User: The target is a DUF5615 family PIN-like protein from Thermomicrobium sp.

Target sequence: MQRTAGSPHVLAFLRDESAPKPLADWLERRGHRVVSLTELLPPGSPDDAVVAVAAREALIVLTCDQHFRDRQRHQHVAFLVLDIRPPQELIAIMERVVELIEAHSSWCQRNDHPFRATLTRNKYTVCR

Starting nanobody, numbered sequentially along the chain: QVQLVESGGGLVQAGGSLRLSCAASESLSSIFEIGWFRQAPGPEREFVATIRRNGGLTYYRNSVKGRFTISRDNAKNTVYLQMNNMKPEDTAVYYCAANKNGRYALTSEFPYWGQGTQVTVSS

Predicted structure:
């Protein structure tokens, strides 16, 4: 088996409209992949469709919808829920935690566990 | 054990084109995501382009969007990177890399790597 230590971290997110475009641009400049929800689903699509496409395409739902975690706690969906506003504070906070997010994603891959987390101004919480 | 063999690297003038190939030892249907990374002088390999098995979603580094195209030929178990309008900053060793597991969370880790092929863009 051929493996290299220190493989680059290249996450893939499904961004809904609540997660701002400057954050998506920042993630892409760091080398991550971001798909806008409107590229895959019509506007106003129900949460079940969003969850299904994210699962099928192995994307992390990136949202500022504070209730997404509670609504989806019984679903097999990966998510990063952001409880931070305005967008300029969000990028600064992301810069402080992005290596933790990347390490968390790698752990999820190795352990066959959905990536689930919430991020507030001062706390990164791994969700079950 | 996925083995990946790159070919098609070489010297090209700025503005020119080059196509890289990556032959996989297994059916592409057993590989969730496969694509290209590159390493110029510097500490890290960077993502260039990847393609996913289901739905055929493609991802590109912003600096190559519109110039590079990733595609696959399932019958030949081969993934291609067509590089057009090449620039000196595209000079790097290009690696094919693959990941077989896409369940639950998209991951950045690609456990399987080829040996690399040198691409040099002269000004």
């Amino acid at each position: 088996m051929q493996r290299t230590a220190g493989s680059p971290h290249v996450l893939a997110f499904l961004r809904d409209e609540s997660a701002p475009k400057p954050l998506a641009d920042w993630l892409e400049r760091r080398g991550h992949r971001v798909v806008s929800l409107t590229e895959l689903l019509p506007p106003g699509s129900p949460d079940d469709a969003v969850v299904a496409v994210a699962a099928r395409e192995a994307l992390i739902v990136l949202t500022c919808d504070q209730h997404f975690r509670d609504r989806q706690r019984h679903q097999h969906v990966a998510f990063l829920v952001l409880d931070i506003r305005p967008p300029q504070e969000l990028i600064a906070i992301m810069e402080r935690v992005v290596e933790l997010i990347e390490a968390h994603s790698s752990w999820c891959q190795r352990n066959d566990h959905p990536f689930r987390a919430t991020l507030t101004r001062n706390k990164y919480t791994v969700c079950r | 054990q996925v083995q990946l063999v790159e070919s098609g690297g070489g010297l090209v003038q700025a503005g020119g084109s080059l196509r890289l190939s990556c032959a996989a030892s297994e059916s592409l249907s057993s590989i969730f995501e496969i694509g290209w990374f590159r390493q110029a002088p510097g500490p890290e390999r960077e993502f260039v382009a990847t393609i996913r098995r289901n739905g055929g979603l493609t991802y590109y580094r912003n600096s190559v969007k519109g110039r590079f195209t990733i595609s696959r030929d399932n019958a030949k178990n081969t993934v291609y990177l067509q590089m057009n309008n090449m620039k000196p900053e595209d000079t790097a060793v290009y690696y094919c890399a693959a990941n077989k597991n896409g369940r639950y969370a998209l991951t950045s880790e690609f456990p399987y790597w080829g040996q690399g092929t040198q691409v040099t863009v002269s000004s």

All structures here are computed rather than measured, as is every verdict on whether a mutation strengthens, weakens or maintains binding.

In the first round, what does R52I do to the nanobody?

Expert: It is predicted to be strongly deleterious. R52 in CDR2 hydrogen-bonds to the backbone of target E57 and A58, despite lying near the like-charged target R33. Isoleucine cannot supply those bonds, which may explain why the variant has no reliable placement.

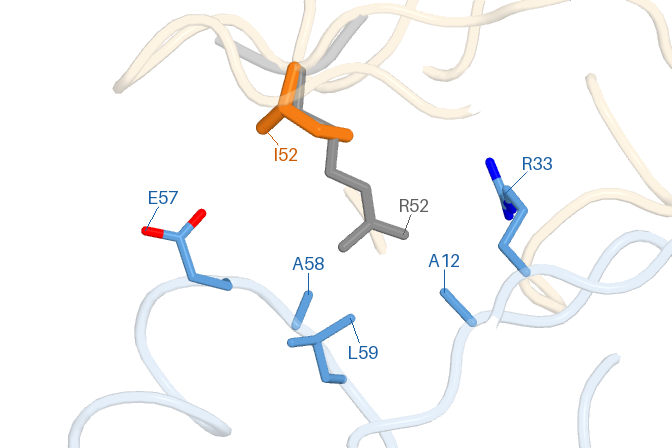
R52I overlaid on the earlier pose near target R33, E57 and A58, with the old side chain gray, the new one orange and target residues blue. Dashes in these pictures mark polar contacts in a single prediction; a bond that most other predictions lack is treated as absent in the text.

User: What about F32M in CDR1?

Expert: It scores far below the start. Both side chains rest against target A58, which binder R52 now contacts too. The contacts do not explain the drop, though a rigid ring may support the loop better than flexible methionine.

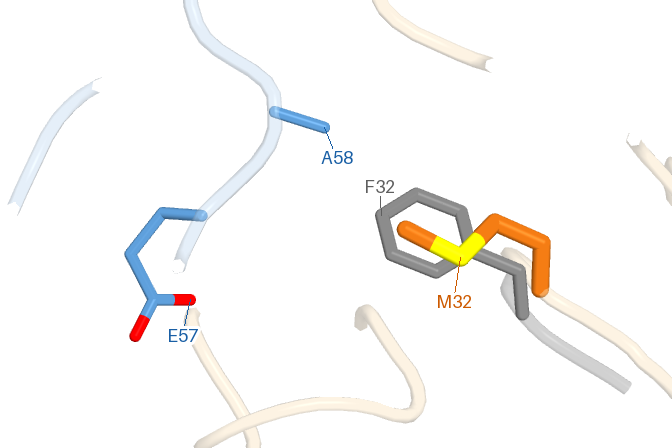
F32M beside target E57 and A58.

User: And N54W?

Expert: It is predicted to impair binding severely. N54 in CDR2 only grazes target R56 and E57, and with tryptophan the docking becomes uncertain. This polar edge may not accommodate a large ring.

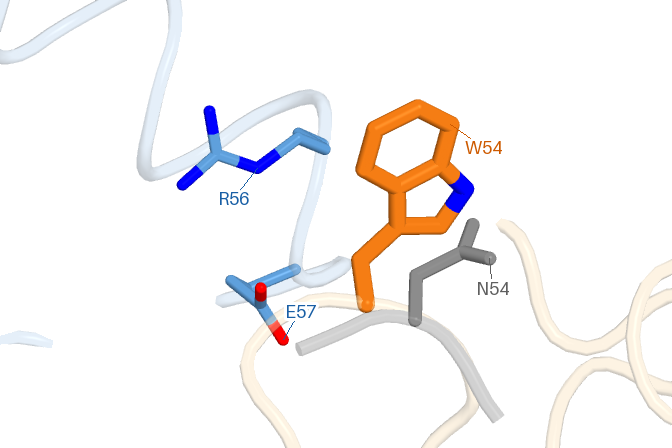
N54W near target R56 and E57.

User: How does N101K+S108T in CDR3 fare?

Expert: It comes out ahead in the prediction and becomes the running best. S108 simply lies against target L11, whereas T108 nestles among target H9, L11 and S105. It also hydrogen-bonds to target S105, pairs backbones with V10 and makes a backbone hydrogen bond to Q109.

K101 gives up a faint touch on target Q109 and finds no stable partner. Threonine, adding a methyl while retaining a hydroxyl, seems the likelier contributor, but neither mutation is tested alone.

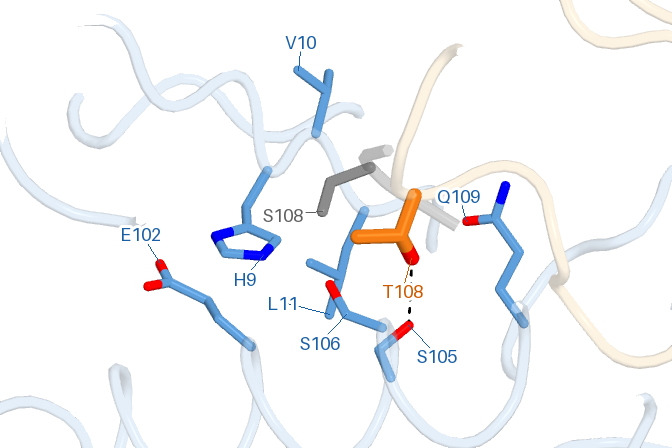
S108T among target H9, V10, L11, S105 and Q109.

User: What happens when L57V+E109N is added?

Expert: The pair is far inferior by the score, with no dependable pose. L57 in CDR2 leans on target L40 and E57. E109 in CDR3 forms a salt bridge with target R110 and a hydrogen bond with S106. Both replacements are shorter and asparagine lacks the charge, so either could be responsible.

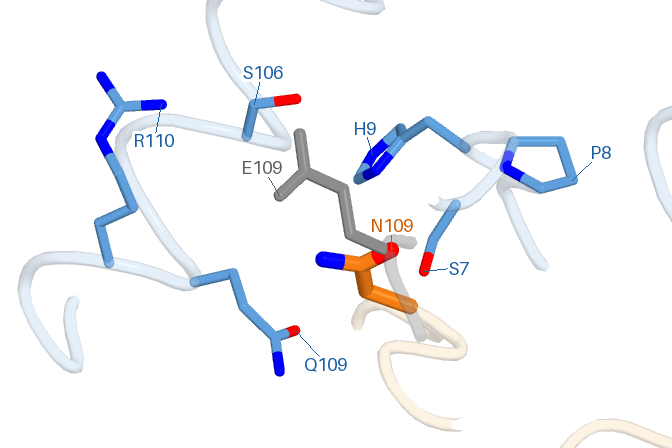
E109N near target H9, S106, Q109 and R110.

User: What about Y59F+F110K?

Expert: It scores below the running best. Without its hydroxyl, CDR2 residue 59 contacts target A12 and R33 instead of R33 and V35. In CDR3, F110 brushes target R33, while lysine has no lasting contact and might be repelled by that arginine. The nanobody shifts, losing the salt bridge from its E33 to target R33 and the contacts of its F37 with target P8 and V10.

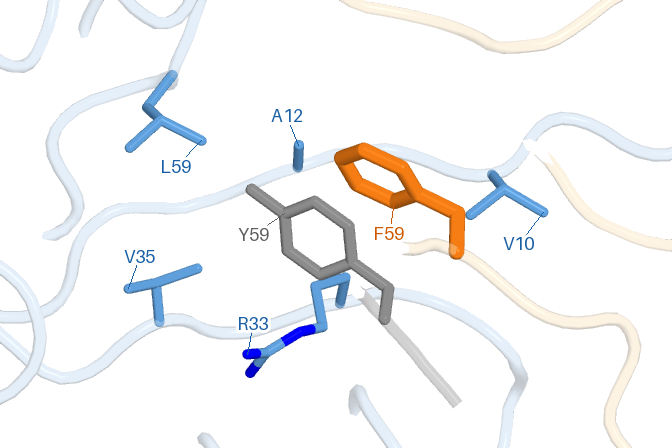
Y59F near target A12, R33 and V35.

User: And L106W+P111N in CDR3?

Expert: This is predicted to be deleterious. L106 sits against target C108, Q109 and D112. Tryptophan instead reaches target A78 and hydrogen-bonds to the backbone of L59, while binder T107 loses its backbone hydrogen bond to target R33. Residue 111 only skims target Q109 either way. The bulky ring may displace the loop, though losing proline could also loosen it.

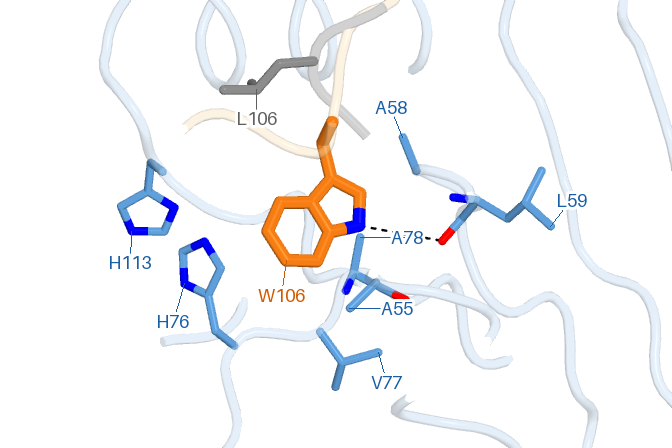
L106W near target L59, H76 and A78.

User: What does Y104T do?

Expert: It falls far behind in the prediction, and the pose becomes unreliable. Y104 in CDR3 hydrogen-bonds to target H76 and fits against H76, D112, H113 and P114. Threonine retains a hydroxyl but probably cannot span this patch as the ring does.

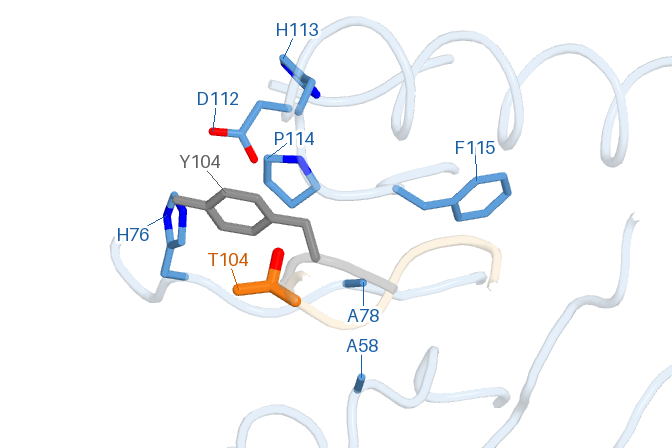
Y104T near target H76, D112, H113 and P114.

User: How about T107H+E109R?

Expert: It is predicted to impair binding greatly, and no convincing complex emerges. T107 in CDR3 makes a backbone hydrogen bond to target R33, which bulkier histidine could disturb. E109R puts a positive charge where the salt bridge to target R110 forms. Repulsion is plausible, but the two effects are not separated.

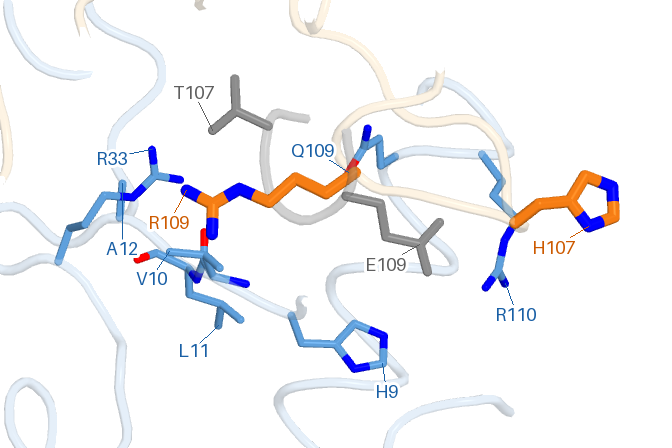
T107H+E109R overlaid on the earlier pose near target V10, R33, Q109 and R110.

User: What about L106T?

Expert: It is predicted to be beneficial and joins the running best. Leucine's close contacts give way to light ones with target A58, S105, C108, Q109, H113 and F115. Binder K101 now meets target A58, and binder Y104 and F110 gain backbone hydrogen bonds to target D112 and S7, respectively. Although binder T50 loses its bond to target R33, a side chain branched near the backbone may let CDR3 settle better.

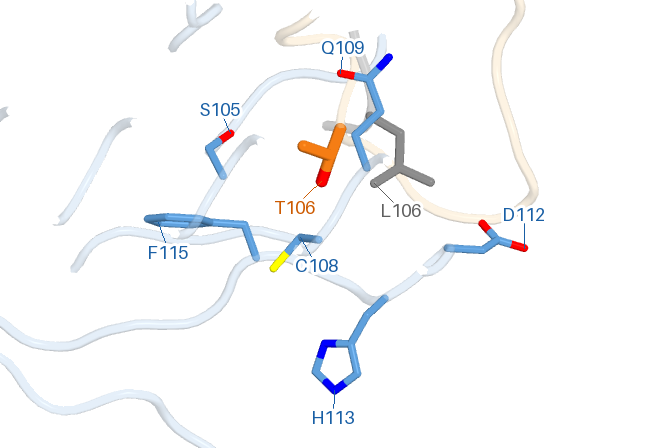
L106T among target S105, C108, Q109, D112 and F115.

User: And T50V in CDR2?

Expert: It scores far below the running best and cannot be placed with confidence. Valine is similar in shape but lacks the hydroxyl. T50 is only loosely touching target R33 at this point, yet hydrogen-bonds to it in earlier designs, so a polar group probably matters here.

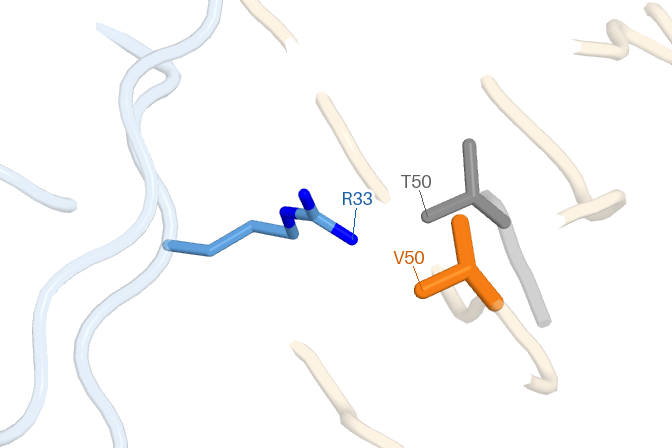
T50V beside target R33.

User: How does F32N+A105F fare?

Expert: It is markedly inferior by the score. F32 covers target E57 and A58, whereas asparagine hardly reaches A58. The new F105 in CDR3 presses against target A58, which alanine only grazes, and binder K101 loses its contact there. Losing the CDR1 ring would fit the F32M result, though crowding by F105 may contribute.

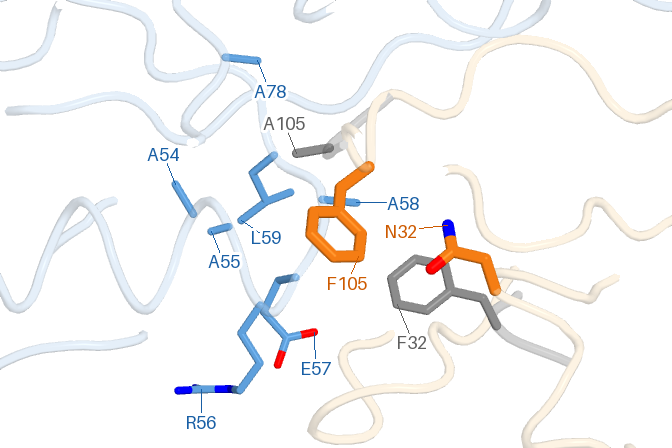
F32N+A105F around target E57 and A58.

User: What about Y59Q+T106I?

Expert: This pair is predicted to improve binding and becomes the running best. I106 turns threonine's light touches into firm contacts with target I60, S105 and F115. Q59 stays against target R33 but no longer reaches V35. Binder T50 regains its hydrogen bond to target R33, while binder F110 loses its bond to target S7.

Isoleucine keeps threonine's branching and plausibly suits the largely hydrophobic pocket, but its share of the gain is not isolated.

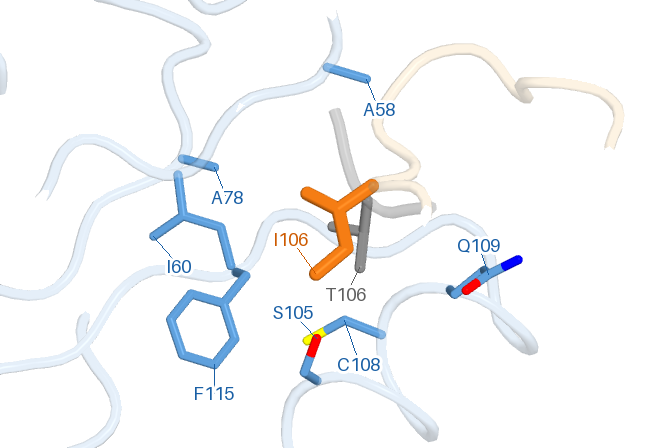
T106I among target I60, S105 and F115.

User: And E109Q+F110V?

Expert: It comes out well behind in the prediction, without a trustworthy pose. Glutamine preserves glutamate's length but cannot form the salt bridge to target R110. F110 only brushes target S7 and R33, though its ring might help shape CDR3. Either loss could matter.

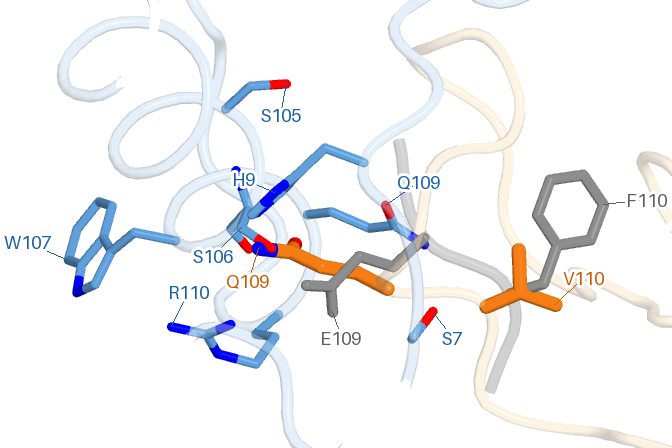
E109Q+F110V overlaid on the earlier pose near target S7, S106, Q109 and R110.

User: What happens with Q59Y+E109G?

Expert: It is predicted to be highly deleterious. Y59 recovers its contact with target V35. G109 keeps the backbone hydrogen bond to target Q109 but loses the interactions with S106 and R110. Binder F47 also parts from target V10, and binder T108 from target H9. Since earlier running bests carry Y59, removing glutamate is the stronger suspect.

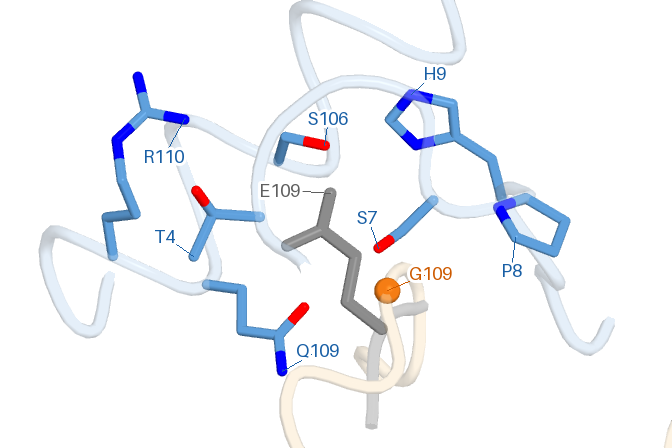
E109G near target S106, Q109 and R110.

User: How about N54S+L57Y?

Expert: Its score is far inferior, and its placement is uncertain. N54 makes only glancing contact with target E57, while L57 lies against target E57 and L59. Tyrosine may fit poorly there, or serine may alter the CDR2 turn; the contacts do not settle it.

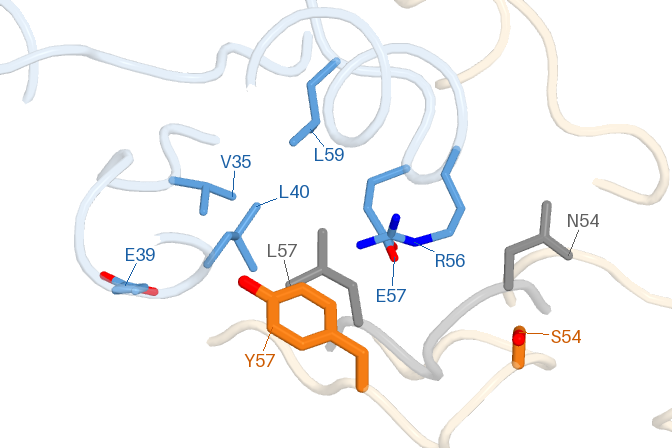
N54S+L57Y near target R56, E57 and L59.

User: And N99G+F110L?

Expert: It is predicted to weaken binding sharply. In CDR3, N99 lightly touches target Q109, and F110 target S7 and R33; neither replacement holds a contact. The pose moves, pairing the backbones of binder Y104 and I106 with target A12 and V10, but pulling binder F37 off target P8 and V10. The original residues may mainly support the loop's shape.

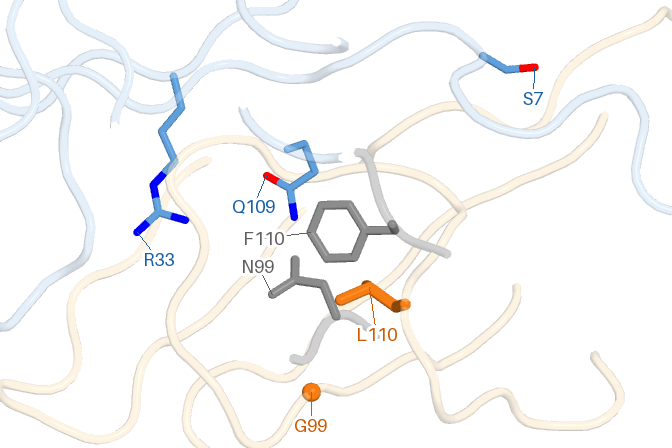
N99G+F110L near target S7, R33 and Q109.

User: Which design is best overall, and what does this target want?

Expert: The design from round 13 is best. It carries Y59Q+N101K+L106I+S108T relative to the start, scores far above it and has a confidently predicted interface.

Final sequence: QVQLVESGGGLVQAGGSLRLSCAASESLSSIFEIGWFRQAPGPEREFVATIRRNGGLTQYRNSVKGRFTISRDNAKNTVYLQMNNMKPEDTAVYYCAANKKGRYAITTEFPYWGQGTQVTVSS

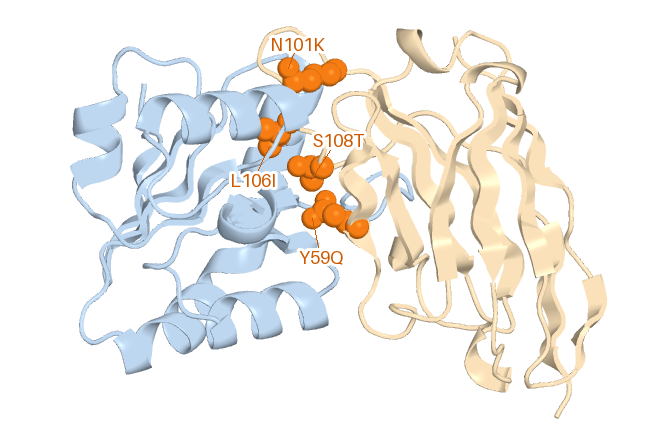
The whole final complex, with the target pale blue, the binder pale orange and side chains that differ from the start as orange spheres.

The predictions favor an interface centered on CDR3: tyrosine at 104 against target H76 and D112 to P114, a branched residue such as isoleucine at 106 against target I60 and F115, and threonine at 108 along target H9 to L11 and S105. They also favor glutamate at 109 facing target R110, although every replacement there comes with a second mutation.

Around target R33, the favored binder residues are acidic E33, hydroxyl-bearing T50 and Q59, with T107 contributing a backbone bond. Binder F32, R52 and L57 hold the target's E57 to L59 stretch through nonpolar contact and arginine's hydrogen bonding, while framework F37 and F47 cover target V10.

The predictions argue against removing the rings at binder positions 32 and 104, making 50 or 52 nonpolar, or placing tryptophan at 54. With less certainty, they disfavor losing the charge at 109, adding large rings at 57 or 105 to 107, and replacing F110, however light its target contacts appear.